Scientist: The target is a DUF507 family protein from Nitrospirota. Its site is a largely hydrophobic helical surface bordered by loops, and our binder is an 89-residue minibinder.

Target sequence: MMLSDDKVSHLSHIVVTGLKTKKLVKLIADEPAIRKTIKSILTAHLNVWQDVDAAVRKKVKSLKKGLTEGTQEWDIMYRKFFEEESARRGGTFT

Starting binder: SDAAINAVLALVMAEIILDMAEGKEDDPEARKAVKDARKIIKAYEEGADDEDGQKKIDKLLKKAAKNWSPPLLSLFRSLRETLRKFVKQ

Folding the sequences together gives this model.
């Protein structure tokens, strides 16, 4: 699950534009630096999510060969292992 | 202020949810997430830069966030903490 580069750029622009509207807050870093940092956070979280998803799918398959994705049993195992794997990687997703 | 940060991030999260839900019109959970996301976007367009508008968005954000997956919650928290560092009141 990845946001396109265009979407990531768009979201970074939304942040800067929104914070500047009617000067409700004062930015203490320049706009390109803020956009770069926001894009980095978005990209890093999506990459970690993909790694966790891949590891969990491998674990589900190894424990019960033939379990079909989309069944209730598969969903229960997937969610359980996703939470466990996320916690093991420092709890980024908890 | 945190209210301004939260309003902007509510819009960002709503946009992410709409993007993630594309092609999942059959999924009741995706439809609920889309409905909550669209309410946030509409409230933001109506006025995100005054106190009443930010209160409305905050209420909608809290309702929507109850159903967010752990990855979405983690993303929101990371963005919020980072933006607090870039903003001075």
């Amino acid at each position: 699950m990845m946001l396109s580069d265009d979407k990531v750029s768009h979201l970074s622009h939304i942040v800067v534009t929104g914070l500047k509207t009617k000067k409700l807050v004062k930015l203490i870093a320049d706009e390109p630096a803020i956009r770069k940092t926001i894009k980095s956070i978005l990209t890093a979280h999506l990459n970690v999510w993909q790694d966790v998803d891949a590891a969990v799918r491998k674990k589900v398959k190894s424990l019960k060969k033939g379990l079909t994705e989309g069944t209730q049993e598969w969903d229960i195992m997937y969610r359980k292992f996703f939470e466990e794997e996320s916690a093991r990687r420092g709890g980024t997703f908890t | 202020s945190d209210a301004a940060i939260n309003a902007v991030l509510a819009l960002v999260m709503a946009e992410i949810i709409l993007d993630m839900a594309e092609g999942k019109e059959d999924d009741p959970e995706a439809r609920k997430a889309v409905k909550d996301a669209r309410k946030i976007i509409k409230a933001y367009e109506e006025g995100a830069d005054d106190e009443d508008g930010q209160k409305k968005i905050d209420k909608l954000l809290k309702k929507a966030a109850k159903n967010w997956s752990p990855p979405l919650l983690s993303l929101f928290r990371s963005l919020r903490e980072t933006l607090r560092k870039f903003v001075k009141q």

Colleague: The binder meets that site mainly through its first and fourth helices and its tail. All structures and binding changes here are computed predictions, with no laboratory measurement behind them.

Scientist: The starting design is our running best. In its first helix, Leu11 rests against target Ile14. What does Leu11 to Asn do?

Colleague: Predicted binding stays about level, so we keep leucine. Asn11 only grazes Ile14, which suggests that this hydrophobic contact contributes little.

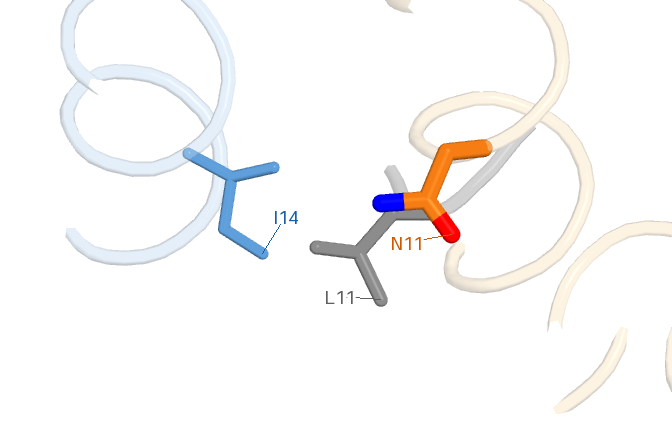
Leu11 to Asn beside target Ile14, with the old side chain gray, the new one orange and target residues blue. Each close-up shows one of several predicted models, with close polar atoms joined by dashes; only those that persist from model to model count as bonds in the text.

Scientist: What about Arg77 to Asn, Lys85 to Tyr, Val87 to Met and Lys88 to Trp? In the fourth helix, Arg77 hydrogen-bonds to target Thr94's backbone and Lys85 brushes target Ile28. In the tail, Val87 contacts target Val25, while Lys88 touches Ile28 and pairs backbones with target Lys26.

Colleague: That mutant is a predicted loss and is dropped. Asn77, Tyr85 and Trp88 hold no lasting contact, and Met87 moves to target Leu24. A loosened tail may be responsible, though the mutations' effects can't be separated.

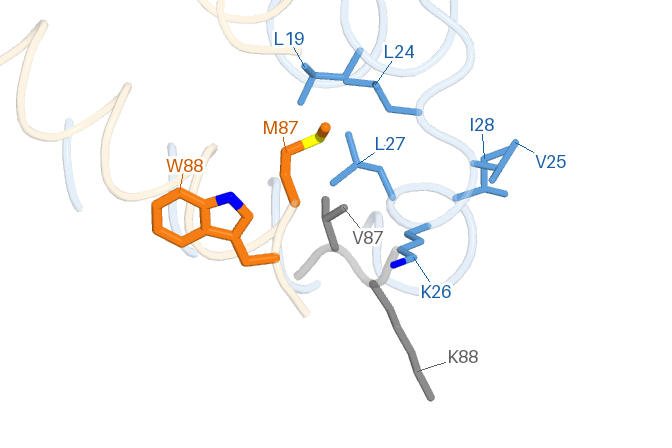
Val87 to Met and Lys88 to Trp, with target Leu24, Val25, Lys26 and Ile28.

Scientist: In the first helix, Glu15 forms a salt bridge with target Lys7 and touches target Leu11, while Asp19 meets target Leu3. Suppose we change Glu15 to Ser and Asp19 to Tyr?

Colleague: The modelled interaction holds steady, and neither is kept. Ser15 loses the bridge, but binder Glu22 forms one with Lys7. Tyr19 lies across target Leu3, Lys7 and Leu11 and hydrogen-bonds to target His10, so gains and losses may cancel.

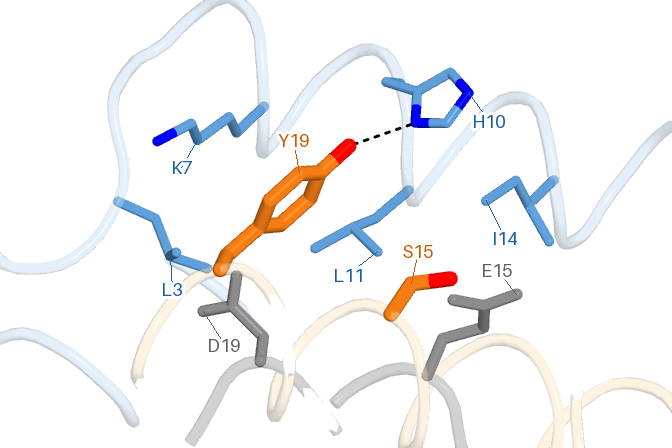
Glu15 to Ser and Asp19 to Tyr, with target Leu3, Lys7, His10 and Leu11.

Scientist: Val8, on the same helix, sits against target Val15, Gly18 and Leu19, and Ile16 against target Leu3 and Leu11. How do Val8 to Leu and Ile16 to Leu fare?

Colleague: The modelled interaction gets weaker, so both are discarded. Leu16 keeps the same partners, but Leu8 loses Val15, the binder shifts, and the salt bridge to target Lys7 breaks. Extra bulk at position 8 may displace the helix.

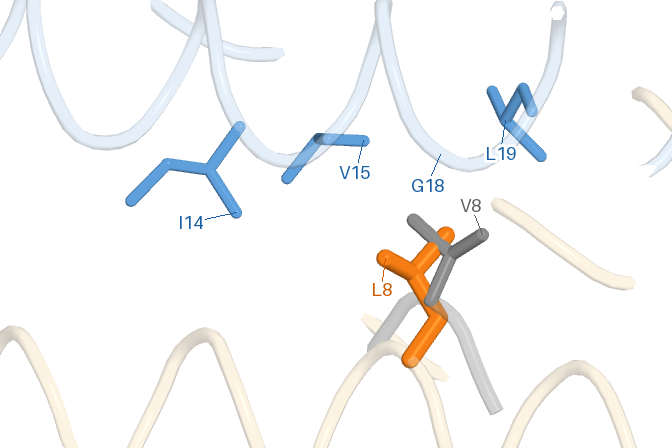
Val8 to Leu, with target Val15, Gly18 and Leu19.

Scientist: And Val8 to Phe alone, facing those same residues?

Colleague: A large predicted loss, so valine stays. Phe8 still reaches all of them, but binder Leu11 loses target Ile14 and binder Leu83 loses target Leu19. A glycine such as Gly18 lets helices approach closely, and a big ring probably wedges them apart.

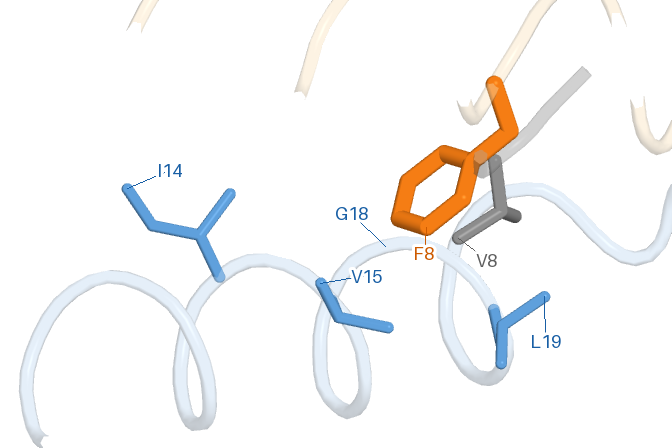
Val8 to Phe, with target Ile14, Val15, Gly18 and Leu19.

Scientist: In the tail, Val87 leans on target Val25. What happens with Val87 to Leu?

Colleague: It weakens the modelled interaction and is set aside. Like methionine earlier, leucine trades Val25 for target Leu24. Valine's short, branched shape seems to fit this loop better.

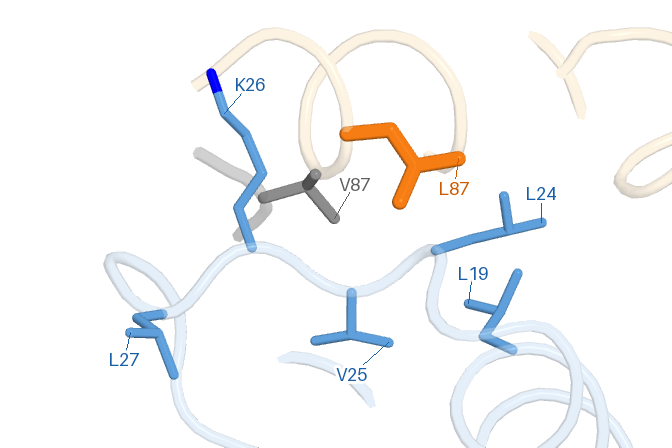
Val87 to Leu, with target Leu19, Leu24 and Val25.

Scientist: Ser78, in the fourth helix, hydrogen-bonds to target His45. How about Ser78 to Tyr?

Colleague: There is no clear predicted change, and serine remains. The ring lies against target Ile41, His45 and Trp49, perhaps just repaying the lost hydrogen bond.

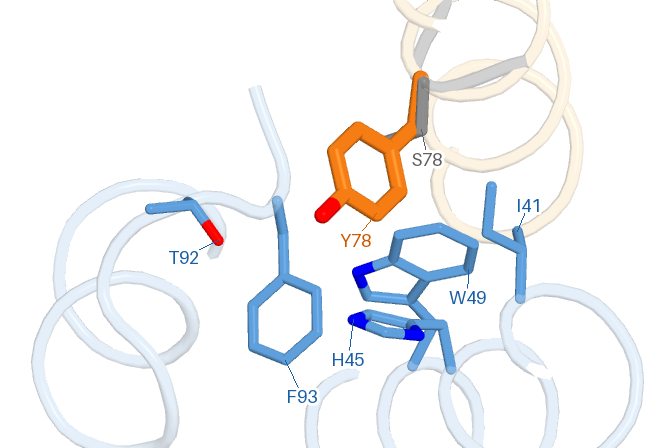
Ser78 to Tyr, with the old binder laid onto the new pose, near target Ile41, His45 and Trp49.

Scientist: A turn away, Leu75 nestles against target Leu42 and His45. What does Leu75 to Asp give?

Colleague: The modelled interaction gets much weaker, and we keep leucine. Asp75 touches target His45 and Leu46 and hydrogen-bonds to the latter's backbone, but leaves Leu42. Taking a charge out of water into hydrophobic surroundings is probably costly.

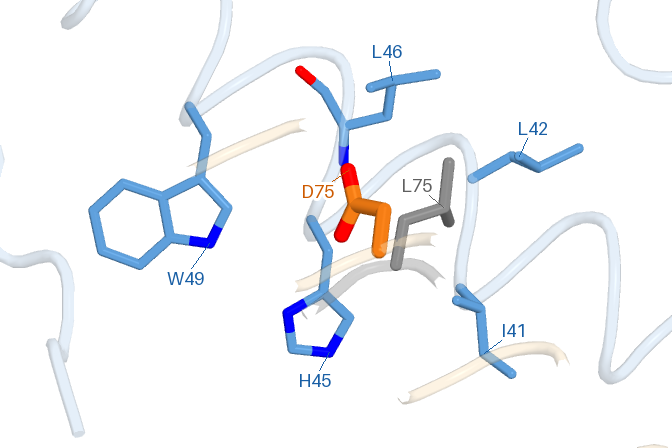
Leu75 to Asp, with target Leu42, His45 and Leu46.

Scientist: And Leu75 to His, in that spot by Leu42 and His45?

Colleague: Another large predicted loss, also discarded. His75 keeps both partners and adds target Ile41, yet binder Val8 and Leu83 lose target Leu19. Both replacements are more polar than leucine, suggesting that this position needs a nonpolar side chain.

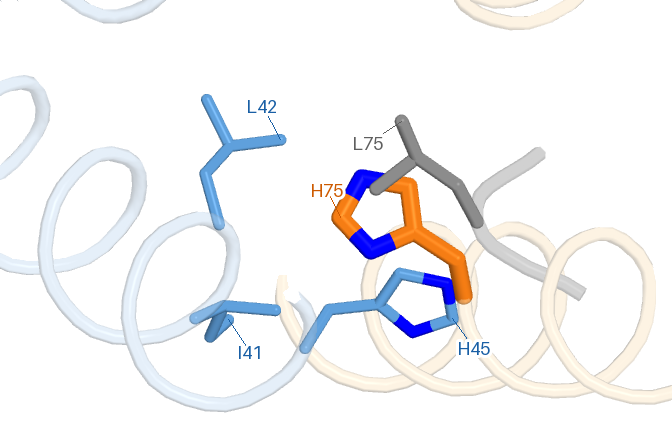
Leu75 to His, with target Ile41, Leu42 and His45.

Scientist: Consider Lys24 to Asp, Lys56 to Ala, Ser74 to Glu and Ser78 to Ala. Lys24, in a loop, skims target Met1, and Lys56, in the third helix, has no stable partner. Both serines hydrogen-bond to target His45, and Ser74 also touches target Phe93.

Colleague: Predicted binding is essentially unchanged, so the start remains the running best. Asp24 and Ala56 make no steady contact, Glu74 keeps Phe93, and Ala78 grazes target Ile41 and His45. The serines' hydrogen bonds appear dispensable.

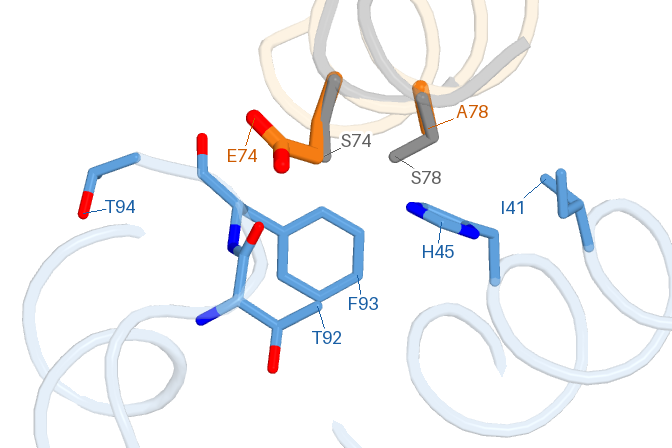
Ser74 to Glu and Ser78 to Ala, with target Ile41, His45 and Phe93.

Scientist: Gln54, in the third helix, only brushes target Leu24. What comes of Gln54 to Met?

Colleague: A predicted gain, making this mutant the running best. Met54 settles against target Lys22, which also gains a contact with binder Ala4 and a hydrogen bond with binder Tyr44. Binder Asp49 now hydrogen-bonds to target Thr21. Methionine probably suits the hydrocarbon stem of lysine and helps seat this edge.

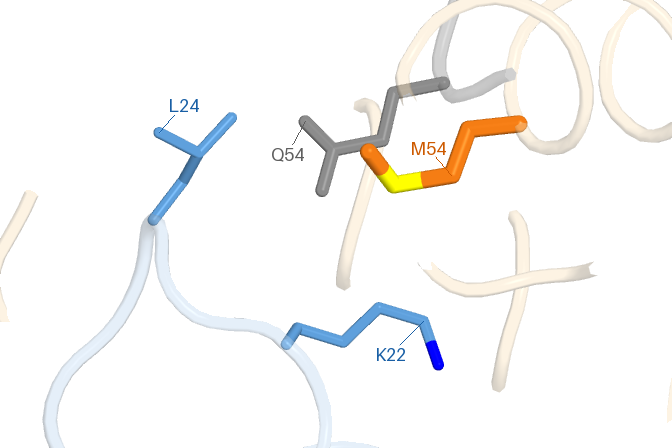
Gln54 to Met, with target Lys22 and Leu24.

Scientist: On that design, take Pro70 to Asp, Ser74 to Lys, Phe86 to Leu and Lys88 to Arg. Here Pro70 has no steady partner and Ser74 skims target His45 and Thr94. Phe86, ending the fourth helix, touches target Ala29, Ile34 and Thr37 and pairs backbones with target Ile28. Lys88 holds target Lys26 and Ile28.

Colleague: The modelled interaction gets stronger, and all four join the running best. Leu86 retains Ile34, the backbone bonds from 86 and 88 survive, and binder Leu72 gains target Trp49. Asp70 sits near target Glu83, a like charge. The contacts don't clearly explain the gain, and no single mutation can take credit.

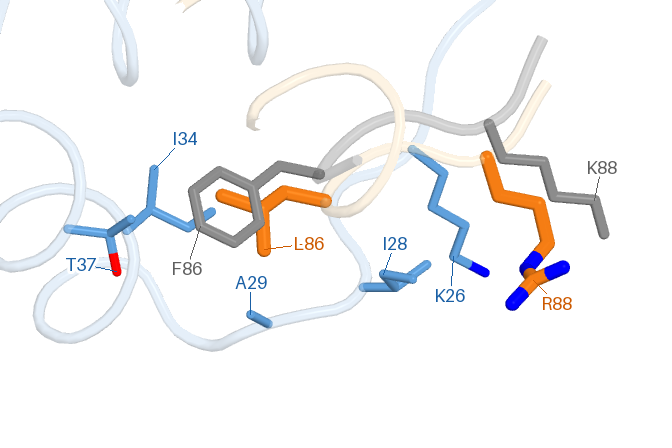
Phe86 to Leu and Lys88 to Arg, with target Lys26, Ile28 and Ile34.

Scientist: Ile16 now contacts target Leu11, and Ala48, in a loop, makes a backbone hydrogen bond to target Lys22. What about Ile16 to Val with Ala48 to Gln?

Colleague: The pair brings a predicted loss and isn't kept. Val16 scarcely reaches target Leu11 and neighboring leucines, Gln48 only brushes Lys22, and the hydrogen bonds from binder Tyr44 and Asp49 disappear. Either the shorter side chain or the disturbed loop could be the cause.

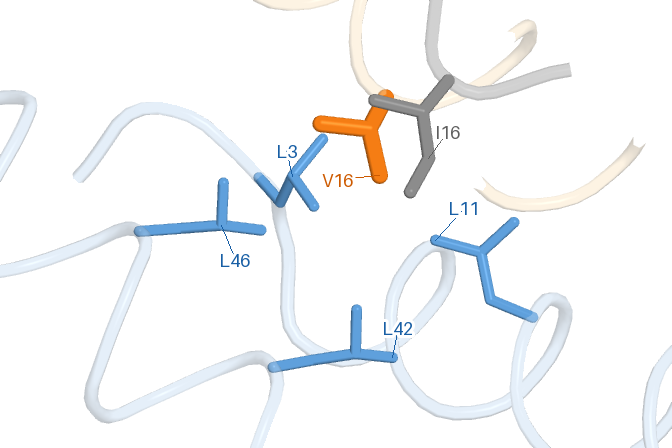
Ile16 to Val, with target Leu3, Leu11, Leu42 and Leu46.

Scientist: From the same contacts, what about Ile16 to Met with Ala48 to Ser?

Colleague: This is a predicted gain, and both enter the running best. Met16 spans target Leu3 and Leu11, and binder Val12 also meets that Leu11, while Ser48 merely grazes target Lys22. Methionine's flexible reach may fill the leucine patch better, though its effect isn't isolated.

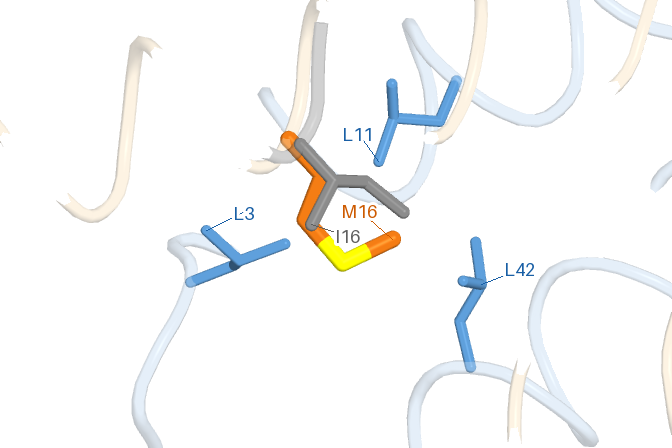
Ile16 to Met, with target Leu3, Leu11 and Leu42.

Scientist: Met54 lies against target Lys22. How does Met54 to Val compare?

Colleague: The modelled interaction gets weaker, so methionine stays. Val54 still touches Lys22, while binder Ala4 loses target Val25. The contacts explain little, but length may matter as well as hydrophobicity.

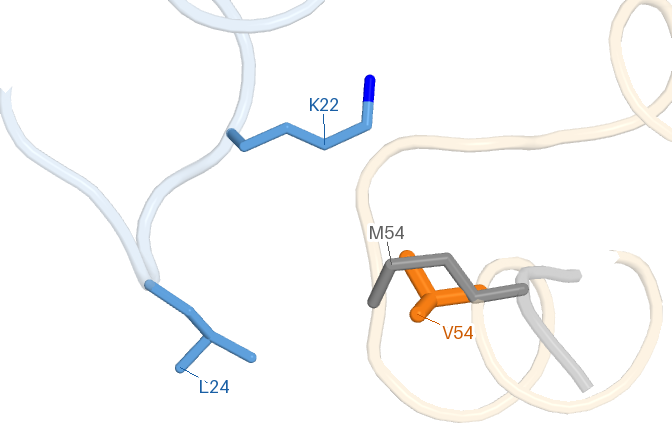
Met54 to Val, with target Lys22 and Leu24.

Scientist: Take Ala4 to Phe, Leu11 to Tyr, Tyr44 to His and Lys74 to Phe. Ala4, early in the first helix, contacts target Lys22 and Val25, and Leu11 meets target Ile14. Tyr44, in the second helix, hydrogen-bonds to Lys22, and Lys74 skims target His45.

Colleague: Together they cause a large predicted loss, and none is kept. Phe4 adds target Leu19, Tyr11 keeps Ile14, and Phe74 finds target Phe93. But His44 loses the hydrogen bond, binder Met54 leaves Lys22, and binder Val8 leaves Leu19. Phe4 may crowd out its neighbors, although any of the mutations could contribute.

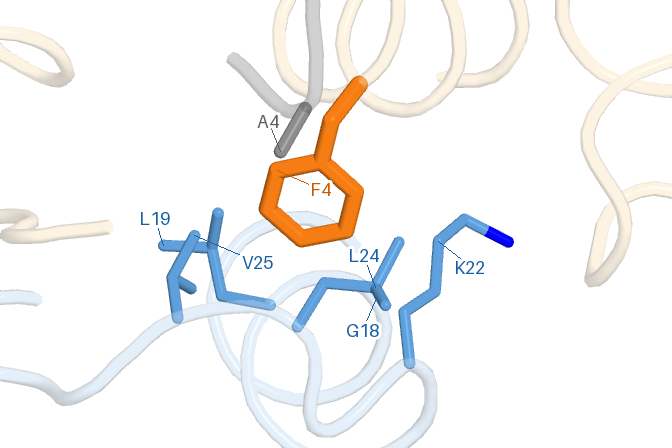
Ala4 to Phe, with target Leu19, Lys22 and Val25.

Scientist: Val87 rests on target Val25, while Arg88 touches target Ile28 and pairs backbones with target Lys26. What do Val87 to Ala and Arg88 to Asn do?

Colleague: The modelled interaction gets far weaker, so the running best stands. Ala87 hardly reaches the target loop, Asn88 has no lasting contact, and the binder shifts, with its Val8 losing target Val15 and Leu19. The tail seems to help hold the whole binder in position.

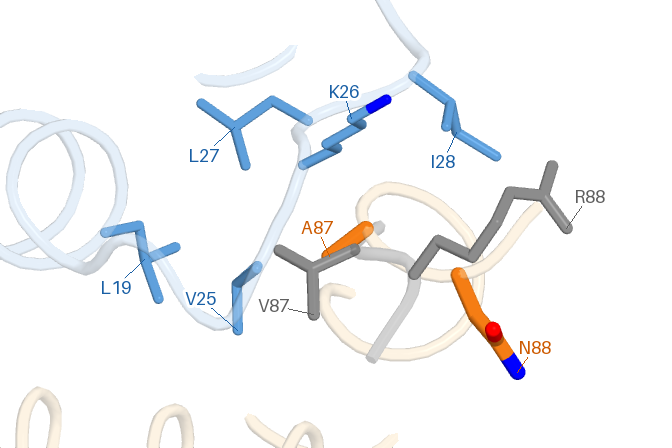
Val87 to Ala and Arg88 to Asn, with target Val25, Lys26 and Ile28.

Scientist: Which design is best overall?

Colleague: The one carrying Ile16 to Met, Ala48 to Ser, Gln54 to Met, Pro70 to Asp, Ser74 to Lys, Phe86 to Leu and Lys88 to Arg. It shows a large predicted gain over the start, with a confidently modelled interface.

Final binder: SDAAINAVLALVMAEMILDMAEGKEDDPEARKAVKDARKIIKAYEEGSDDEDGMKKIDKLLKKAAKNWSDPLLKLFRSLRETLRKLVRQ

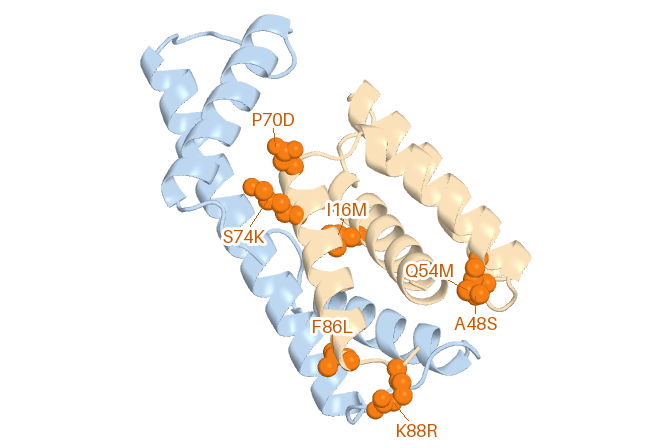
The final complex, with the target pale blue, the binder pale orange and side chains that differ from the start as orange spheres.

Scientist: So what does this target want from a binder?

Colleague: The predictions favor nonpolar side chains of well-matched size. That means compact Val8 opposite target Gly18, Leu75 against target Leu42, and Val87 on target Val25, with binder Leu79 and Leu83 covering target Ile38. They favor methionine at 54, beside target Lys22, and probably at 16, among the target's leucines. The favored designs also keep backbone bonds from 86 and 88 to target Ile28 and Lys26, and polar contacts from Tyr44 and Asp49 around Lys22.

Binder positions 11, 15, 19, 74 and 78 look more tolerant. The things to avoid are bulk at 8 and possibly 4, polar residues at 75, shortening 54, and tail changes that give up the grip on target Val25 and Lys26.